# What a HicB-like antitoxin asks of a nanobody

One aspartate gives this target site its character. It carries a negative charge, yet the chain right after it runs phenylalanine, serine, phenylalanine, histidine. A binder here has to deal with charge and grease side by side.

The target is a HicB-like antitoxin domain-containing protein from Companilactobacillus mishanensis, and the binder is a nanobody. Every structure and binding outcome below is computed; none has been measured.

Target sequence: MKAVYPVTMIKCDRDYSPYYINIPDFDFSFHAENIVDAMETARQNICKRIMKLNREGKVIPKSNSIIPTTYQSDIITLIDIDTDKYLNLPEKKRFKVMF

Starting nanobody: QVQLQESGGGLVQAGGSLTLSCAVSGLTGRIVAMGWFRQAPGKEREFVAAINSLSGRTYYTDSVKGRFTISRDNAKNTVFLQMNSLKPEDTAVYYCAAMLPRDNPDLRRLGEYDYWGQGTQVTVSS

Backbone model:
């Protein structure tokens, strides 16, 4: 499954993992060390959530390539995902890429 | 010090409208969500509405969907609750709340909010 989702990022005033990332379509947020780590962590977690929703027979949020005008953040970007690429990565490689 | 001040409460007839507002002052960091909660006499404080400050995504308890609208003016650090078609069961003290950055927040959960206002009374009469 290929999709894109918008994400928001802000830089917080703290010493470690200062980036705060929000993924509105999945109600998911986390802290990251840098923007590259944030983008890869977002991709991995979106894929995990899509696979969980699919296993549970729940509705998967539709792909959204349009950034709504209501988004007000320091960084706003689209994250592309491919659940087939996620499943085909070795498990050790997937964990390394996440962190 | 961060302070939240609610305003706009009062007495209104059933079917009427009120607009609540909440101003945030003393803020030194980023707020990622704001919410409205309410507490009727003898009941626990319950979720009403919330807005993600970064995305503008809104959340409502079922009993207010289609009647209440939450919005934010980011330039003024103010959140609003437009309450239409008010019912006697909407009678409560309404509290504004603000959330600092946290992982996987549940905007409906009162325990995840870091700052609270003192509340404003809304009374809906028949």
């Amino acid at each position: 499954m290929k999709a894109v989702y918008p994400v928001t990022m802000i830089k917080c005033d703290r010493d470690y993992s200062p980036y705060y990332i929000n993924i509105p379509d999945f109600d998911f947020s986390f802290h990251a060390e840098n923007i590259v780590d944030a983008m890869e962590t977002a991709r991995q977690n979106i894929c995990k959530r899509i696979m969980k929703l699919n296993r549970e027979g729940k509705v998967i949020p539709k792909s959204n390539s349009i950034i709504p005008t209501t988004y007000q953040s320091d960084i706003i970007t689209l994250i592309d995902i491919d659940t087939d690429k996620y499943l085909n990565l070795p498990e050790k490689k997937r964990f390394k890429v996440m962190f | 010090q961060v302070q939240l001040q609610e305003s706009g409460g009062g007495l209104v007839q059933a079917g009427g409208s009120l607009t609540l507002s909440c101003a945030v002052s003393g803020l030194t960091g980023r707020i990622v969500a704001m919410g409205w909660f309410r507490q009727a006499p003898g009941k626990e404080r319950e979720f009403v509405a919330a807005i993600n400050s970064l995305s503008g995504r809104t959340y409502y308890t079922d009993s207010v969907k289609g009647r209440f609208t939450i919005s934010r003016d980011n330039a003024k650090n103010t959140v609003f609750l437009q309450m239409n078609s008010l019912k006697p069961e909407d009678t409560a003290v309404y509290y504004c709340a603000a959330m600092l950055p946290r992982d996987n927040p549940d905007l409906r959960r009162l325990g995840e909010y870091d700052y609270w206002g003192q509340g404003t009374q809304v009374t809906v009469s028949s």

Numbering runs sequentially along each chain. The aspartate is the target's D27, followed by F28, S29, F30 and H31. Nearby lie the target's I10, Y20, N22 and D74, plus a loop from T70 to S73.

In the starting model, the binder's CDR1 places R30 against I10 and D74, and V32 against Y20. In CDR2, L54 covers I10 and Y20, S55 meets P24 and Y71, and R57 and Y59 reach D27. In CDR3, P101 touches C12 and Y20, while D103 and N104 work along F28 to H31. Each variant below is compared with the running best.

## 1. N52L + L54E + R57L

What happens to affinity for the target when N52L + L54E + R57L is introduced into the binder?

Prediction: affinity falls, by a large margin. All three positions are in CDR2. In the starting design N52 only grazes the target's N22, L54 packs on I10 and Y20 and pairs backbone to backbone with Q72, and R57 bonds to P24's backbone and lies on D27. The variant gives no reliable placement, so its new contacts can't be read. A likely problem is E54, which brings charge to a greasy spot, though the three changes can't be separated. The starting design remains the running best.

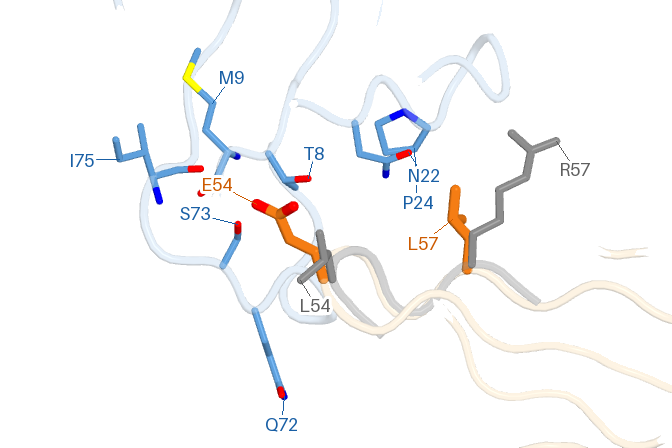
N52L + L54E + R57L variant laid onto the earlier pose, showing L54E and R57L near the target's N22, P24 and Q72; old side chains are gray, new ones orange and target residues blue. The close-ups each come from a single predicted structure, whose polar contacts are dashed; only those that persist from model to model count as bonds in the text.

## 2. S55D + D106N

Should S55D + D106N go into the affinity-maturation round?

Prediction: yes; it seems to boost binding, plainly rather than slightly. S55, in CDR2, packs on the target's P24 and Y71, and its backbone bonds to T70. D55 keeps all of that and adds a hydrogen bond to N22. Position 106, in CDR3, has no steady target contact before or after. The added polar contact at N22 may explain the gain. Both changes carry forward into the running best.

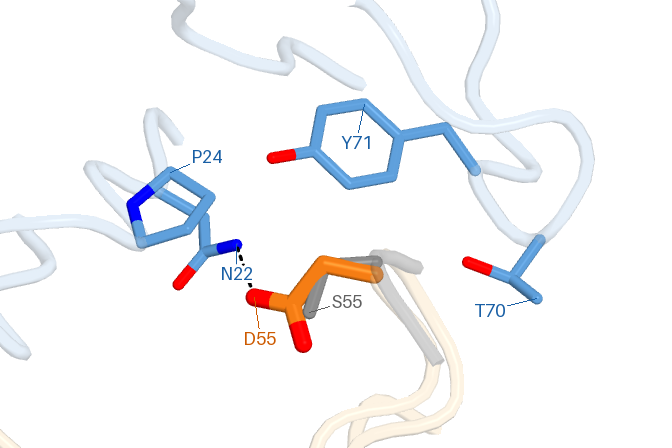
S55D beside the target's N22, P24, T70 and Y71.

## 3. N52Y + D55N + R57T

Does N52Y + D55N + R57T bring about stronger binding than that of the running best?

Prediction: no, binding weakens greatly. In the running best, D55 bonds to the target's N22 and packs on P24 and Y71. R57 bonds to N22 and to P24's backbone, and forms a salt bridge with D27. N52 adds little. With all three CDR2 residues changed, the model no longer settles on a dependable pose. N55 is close in size to aspartate but lacks its charge, which may matter here; the test doesn't isolate it. The running best is unchanged.

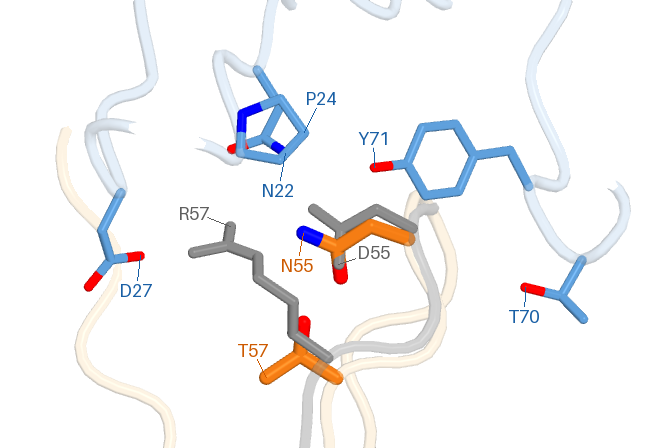
D55N and R57T near the target's N22, P24, D27 and Y71.

## 4. D55G + R102W

Does D55G + R102W strengthen how the binder holds onto the target?

Prediction: no, binding gets much weaker. D55 in CDR2 holds N22, P24 and Y71 of the target, while R102 in CDR3 contributes a hydrogen bond from its backbone to Y20. The variant's placement is too uncertain to show what replaces them. Glycine has no side chain with which to recover D55's contacts, a plausible part of the loss, but W102 could share the blame. Neither change is kept.

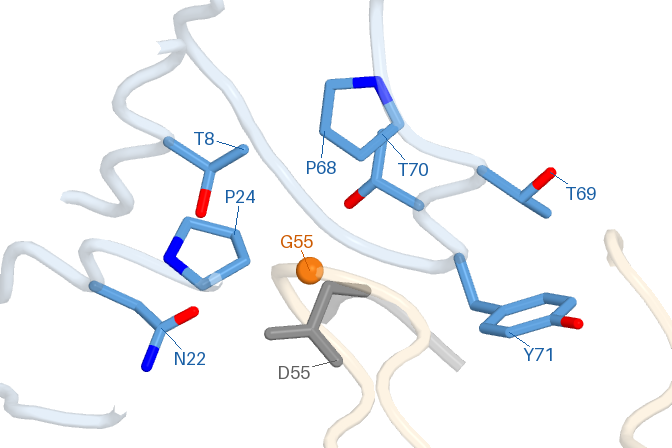
D55G near the target's N22, P24, T70 and Y71.

## 5. V32I + L100V + D114N

Could I trouble you to assess whether V32I + L100V + D114N turns this binder into a better or a worse binder?

Prediction: a better binder, by a plain margin. V32 in CDR1 packs on the target's Y20, and I32 does the same. Positions 100 and 114, both in CDR3, make no steady target contact in either version. Elsewhere, the side chain of R30 gains a hydrogen bond to K11's backbone. Isoleucine's slightly larger greasy side chain may suit Y20, but the contacts don't settle the matter. All three changes join the running best.

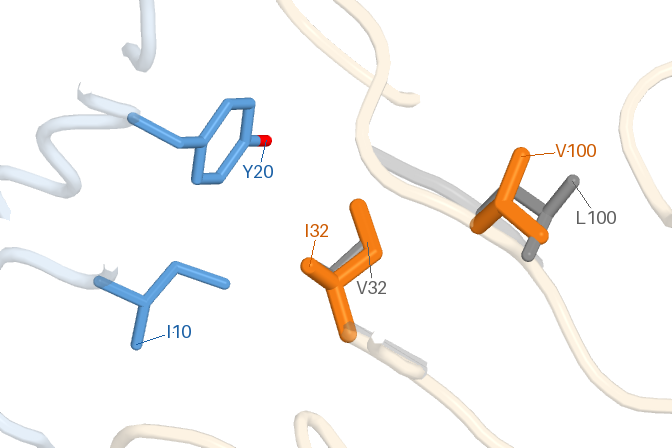
V32I and L100V near the target's I10 and Y20.

## 6. R30Y + D55T + R102V

Does R30Y + D55T + R102V improve binding, or is it a liability?

Prediction: it's a serious liability. In CDR1, R30 has a salt bridge with the target's D74; Y30 still packs on I10 and D74 and hydrogen-bonds to D74, but without the positive charge. In CDR2, T55 keeps P24, Y71 and the backbone bond to T70, yet loses N22. In CDR3, V102 keeps its backbone bond to Y20 and adds one to S29. R57 also lets go of P24. Lost charge at positions 30 and 55 may underlie the drop. The running best stands.

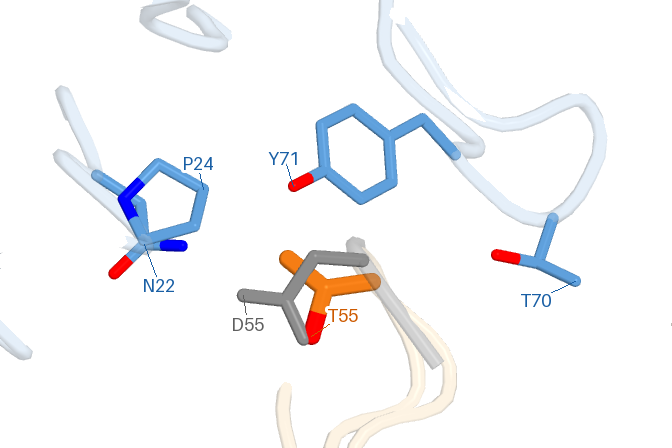
D55T near the target's N22, P24, T70 and Y71.

## 7. G56T + N104Y

What happens to affinity for the target when G56T + N104Y is introduced into the binder?

Prediction: affinity rises, plainly. In CDR2, G56 hardly meets the target's T70, whereas T56 packs on it. In CDR3, N104 pairs with S29 through its backbone and also bonds to S29's backbone through its side chain. Y104 keeps the backbone pairing, gives up the side-chain bond and packs on F28 and F30. Y59 regains its packing on D27 and hydrogen-bonds to it, and P105 meets S29. R30 loses K11, and D55 loses T70. An aromatic ring against two phenylalanines is a sensible match, though T56 may help too. Both changes carry forward.

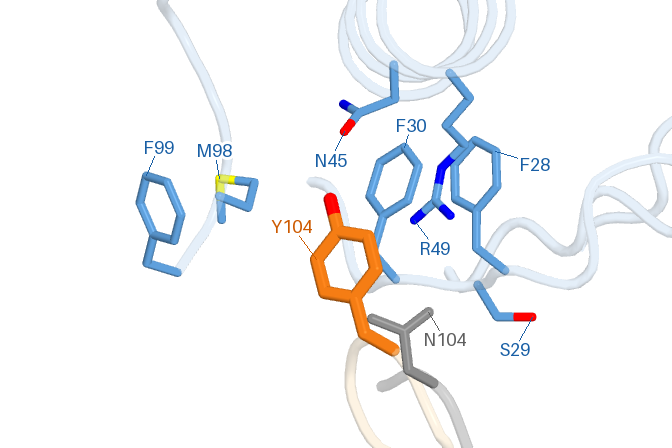
N104Y beside the target's F28, S29 and F30.

## 8. R57N + R102M

Should R57N + R102M go into the affinity-maturation round?

Prediction: optional; binding seems about the same. In CDR2, N57 keeps the side-chain bond to the target's P24 backbone but loses R57's packing on P24 and D27 and its salt bridge with D27. In CDR3, M102 keeps the backbone bond to Y20. L54 loses its backbone pairing with Q72, while N52 gains a hydrogen bond to N22 and I51 packs on Y71. These gains may offset the losses. The running best keeps R57 and R102.

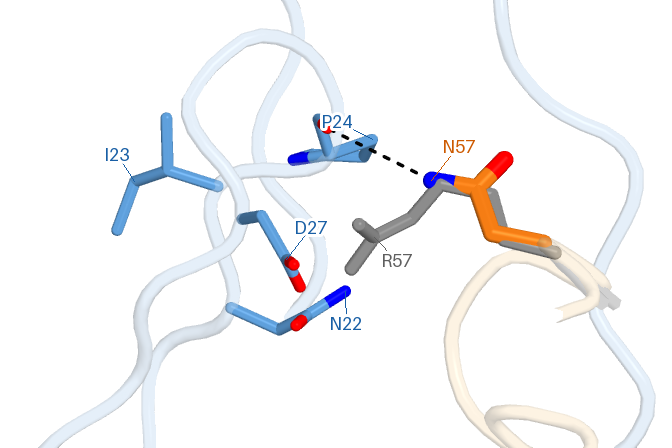
R57N near the target's N22, P24 and D27.

## 9. R57Y + Y59N + Y104H

Does R57Y + Y59N + Y104H bring about stronger binding than that of the running best?

Prediction: no, binding weakens severely. R57 and Y59, both in CDR2, engage the target's D27, and Y104 in CDR3 packs on F28 and F30. The variant has no trustworthy pose, so the fate of those contacts is unknown. Histidine's ring is smaller and more polar than tyrosine's, which may suit the phenylalanines less, but three contact residues change together here. None is adopted.

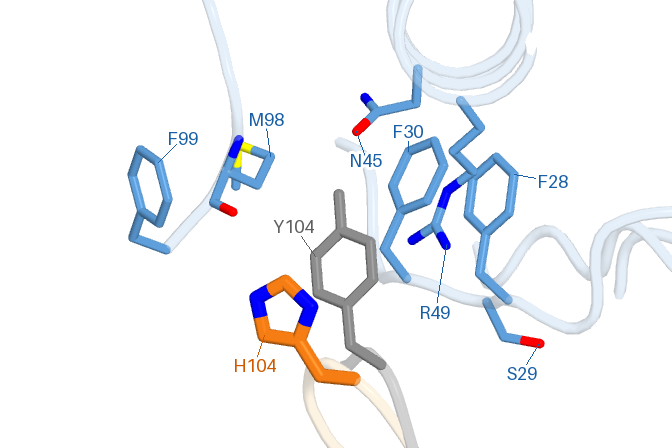
Y104H laid onto the earlier pose, near the target's F28, S29 and F30.

## 10. L54F + Y104N

Does L54F + Y104N strengthen how the binder holds onto the target?

Prediction: no, binding gets far weaker. In CDR2, F54 still packs on the target's I10, Y20 and N22 and adds T8, but the backbone pairing with Q72 disappears. In CDR3, N104 only skims F28 and S29. D55 also loses its bond to N22, and R57 its packing on D27. Small, polar asparagine is a poor substitute for tyrosine beside phenylalanines, a likely contributor alongside L54F. The running best is retained.

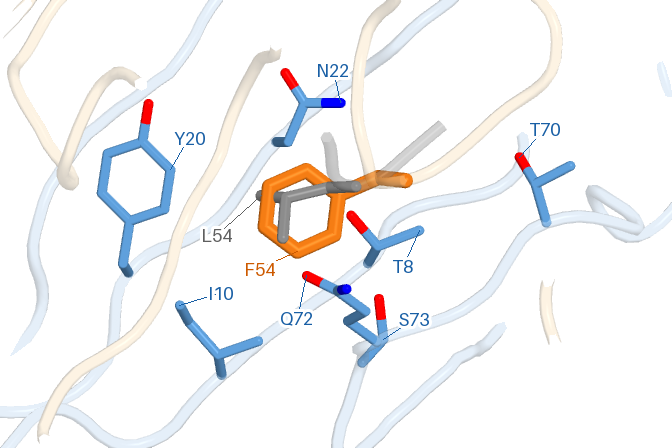
L54F near the target's T8, I10, Y20, N22 and Q72.

## 11. R30Y + I32T + D103E

Could I trouble you to assess whether R30Y + I32T + D103E turns this binder into a better or a worse binder?

Prediction: a much worse binder. In CDR1, R30 pairs with the target's D74 and I32 packs on Y20. In CDR3, D103 packs on F30 and bonds to H31's side chain and backbone. No firm pose emerges for the variant. Y30 lacks the positive charge that faces D74, one possible cause among three. The running best stays put.

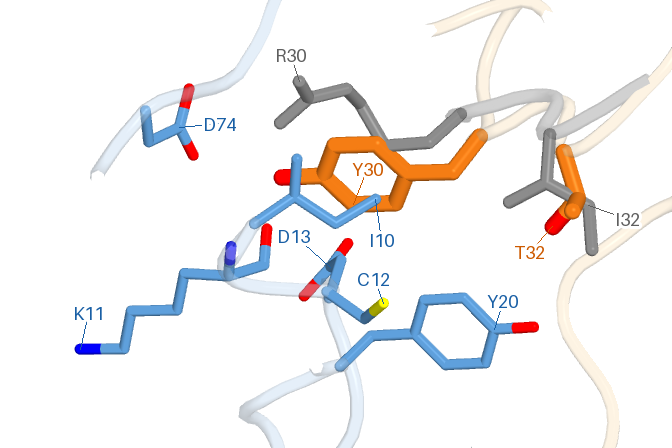
R30Y and I32T laid onto the earlier pose, near the target's I10, Y20 and D74.

## 12. D103N + Y104S

Does D103N + Y104S improve binding, or is it a liability?

Prediction: it's a liability, and a large one. Both changes are in CDR3. N103 keeps a hydrogen bond to the target's H31 but loses H31's backbone and the packing on F30. S104 keeps a backbone bond to S29 but no longer covers F28 and F30. Y59 also loses D27. R30 regains K11's backbone, evidently without rescuing the prediction. Serine is too small to replace tyrosine's greasy surface, which may explain part of the fall. Neither change is kept.

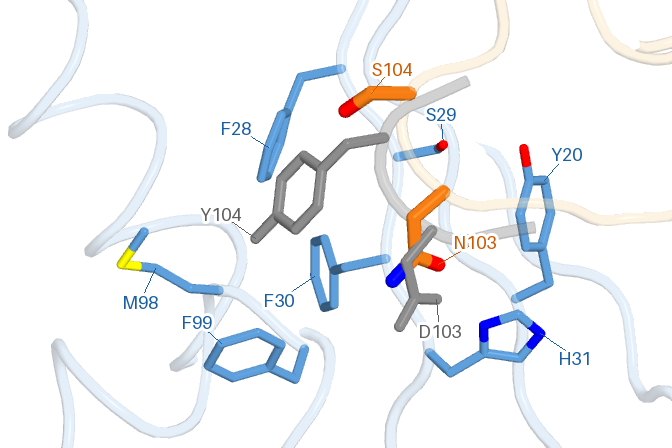
D103N and Y104S near the target's F28, S29, F30 and H31.

## 13. D55S + Y104L

What happens to affinity for the target when D55S + Y104L is introduced into the binder?

Prediction: affinity falls steeply. D55S restores the starting residue in CDR2, where aspartate bonds to the target's N22 and packs on P24 and Y71. Y104L, in CDR3, replaces the ring that packs on F28 and F30. The variant's pose is too unsure to read. Leucine is greasy but not aromatic, so grease alone may not be enough at 104; D55S clouds that reading. The running best is unaltered.

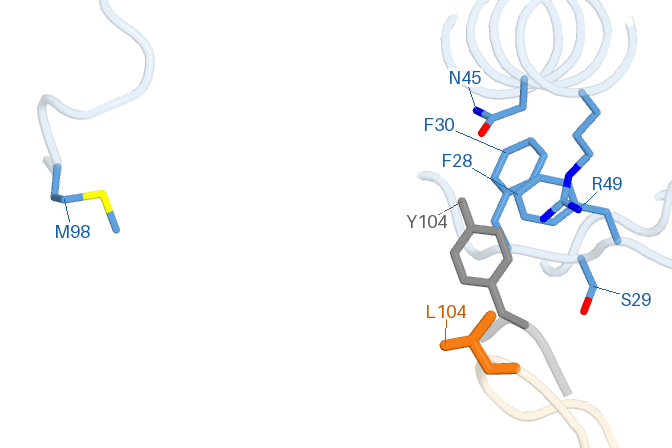
Y104L near the target's F28, S29 and F30.

## 14. I32G + P101F + P105L

Should I32G + P101F + P105L go into the affinity-maturation round?

Prediction: no; it seems to undermine binding badly. I32 in CDR1 packs on the target's Y20. In CDR3, P101 packs on C12 and Y20, and P105 on S29. The model finds no convincing arrangement for the variant. Glycine leaves no side chain to cover Y20, a plausible cost, though the proline replacements can't be cleared. The running best keeps all three original residues.

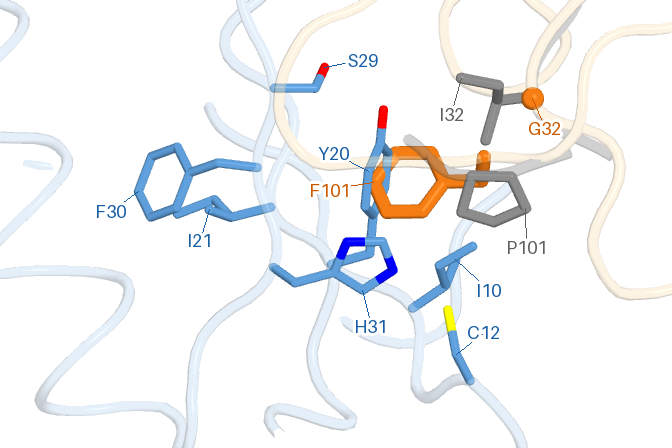
I32G and P101F laid onto the earlier pose, near the target's C12, Y20 and F30.

## 15. R102S + Y104Q

Does R102S + Y104Q bring about stronger binding than that of the running best?

Prediction: no, binding weakens markedly. Both positions are in CDR3. S102 keeps the backbone bond to the target's Y20. Q104 keeps its backbone pairing with S29 and its packing on F28, but loses F30. Y59 stops packing on D27, and P105 on S29. Glutamine has length but no aromatic ring, which may be why it covers the phenylalanines less well. Neither change carries forward.

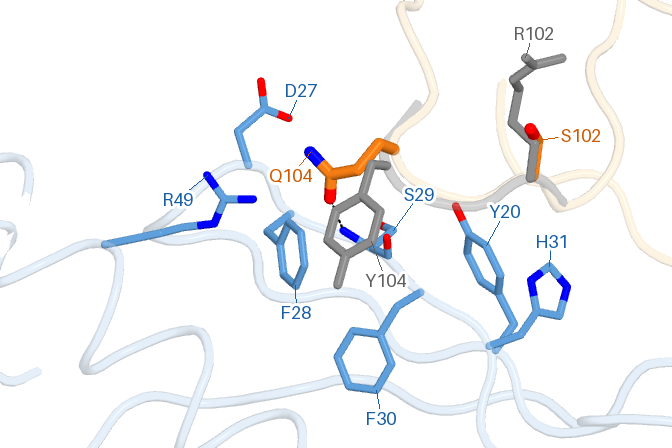
R102S and Y104Q near the target's Y20, F28, S29 and F30.

## 16. L54I + D55N

Does L54I + D55N strengthen how the binder holds onto the target?

Prediction: no, binding gets a great deal weaker. These CDR2 neighbors do different jobs: L54 packs on the target's I10, Y20 and N22 and pairs with Q72, while D55 bonds to N22 and packs on P24 and Y71. The variant's pose can't be trusted. Since isoleucine is as greasy as leucine, the lost charge at 55 is a reasonable suspect, but not a proven one. The running best holds.

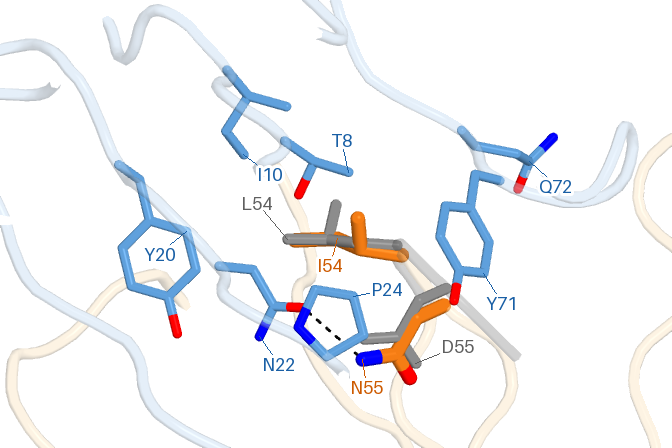
L54I and D55N near the target's I10, Y20, N22 and Y71.

## 17. G29V + L54F + R102P

Could I trouble you to assess whether G29V + L54F + R102P turns this binder into a better or a worse binder?

Prediction: a far worse binder. G29 in CDR1 has no steady target contact. L54 in CDR2 covers I10, Y20 and N22 of the target, and R102 in CDR3 uses its backbone to bond to Y20. The variant yields no dependable pose. Proline stiffens the backbone, which could disturb a position that works through its backbone; the other changes may matter as much. The running best is kept.

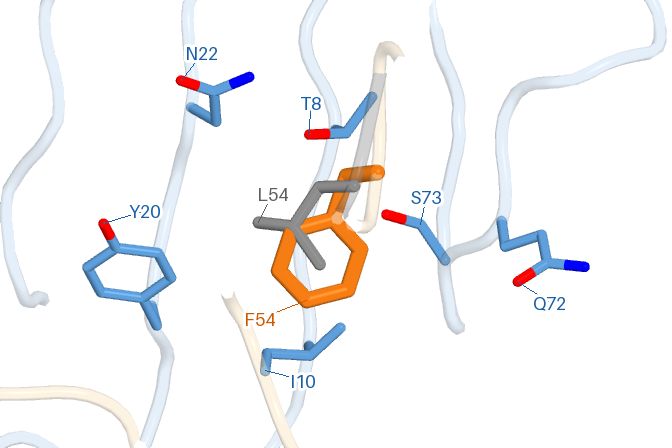
L54F near the target's I10, Y20, N22 and Q72.

## 18. R57Y + D103G

Does R57Y + D103G improve binding, or is it a liability?

Prediction: it's a heavy liability. R57 in CDR2 has a salt bridge with the target's D27 and bonds to P24's backbone. D103 in CDR3 packs on F30 and bonds to H31. The computed complex is too uncertain to show either replacement at work. Glycine has no side chain to do D103's job, a likely but unseparated factor. Neither change is adopted.

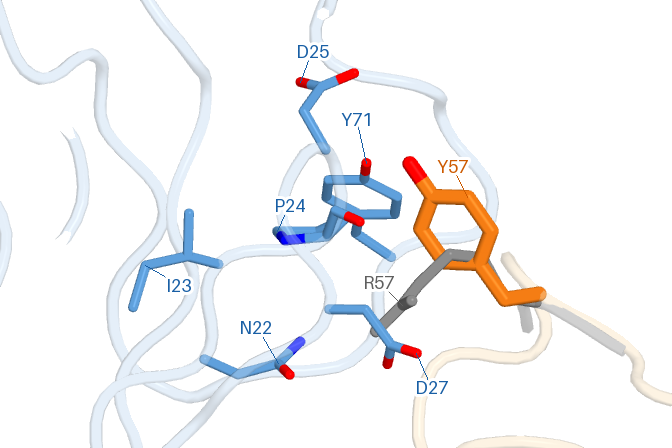
R57Y laid onto the earlier pose, near the target's N22, P24 and D27.

## 19. R30K + L54V + Y59W

What happens to affinity for the target when R30K + L54V + Y59W is introduced into the binder?

Prediction: affinity falls, again by a large margin. R30 in CDR1 pairs with the target's D74; in CDR2, L54 covers I10, Y20 and N22, and Y59 packs on and bonds to D27. No clear pose forms. K30 keeps the positive charge and V54 stays greasy, so the contacts don't explain the size of the drop. The running best is unchanged.

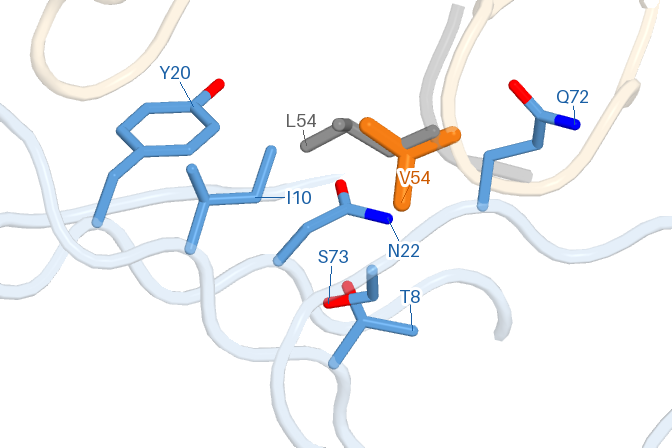
L54V near the target's I10, Y20, N22 and Q72.

## The overall best

The overall best is the variant from trial 7. It carries V32I, S55D, G56T, L100V, N104Y, D106N and D114N, and is predicted to bind far better than the starting design.

Final nanobody: QVQLQESGGGLVQAGGSLTLSCAVSGLTGRIIAMGWFRQAPGKEREFVAAINSLDTRTYYTDSVKGRFTISRDNAKNTVFLQMNSLKPEDTAVYYCAAMVPRDYPNLRRLGEYNYWGQGTQVTVSS

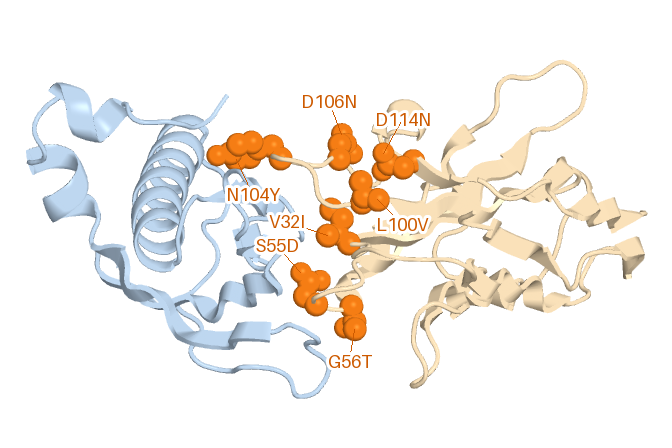
The whole final complex, with the target pale blue, the binder pale orange and the side chains that differ from the start as orange spheres.

## What this target wants from a binder

Changes were always tested in groups, so these are leanings the predictions favor, not rules.

At 104, they favor a large aromatic side chain over the target's F28 and F30. Tyrosine arrives with a gain, and every variant that replaces it with histidine, asparagine, serine, leucine or glutamine falls sharply.

At 55, they favor aspartate, which meets N22, P24 and Y71. Glycine, asparagine, threonine and serine all appear in much weaker variants.

At 54, leucine over I10 and Y20 is the safest choice. Avoid glutamate's charge there, and don't assume that phenylalanine, isoleucine or valine will substitute.

Arginine at 30 suits D74. Tyrosine and lysine both sit in failing variants, so positive charge alone may not suffice. At 32, a greasy isoleucine fits Y20, while threonine and glycine look risky. At 103, aspartate serves F30 and H31, and neither glutamate, asparagine nor glycine replaces it successfully in the groups tried.

Position 57 looks more forgiving: asparagine, paired with R102M, holds steady despite losing the salt bridge with D27. Leucine, threonine and tyrosine there appear only in failing groups. Position 102 works through its backbone and tolerates methionine in that same pair. Keep Y59 near D27, and P101 and P105 in place, though the evidence for these three is thin.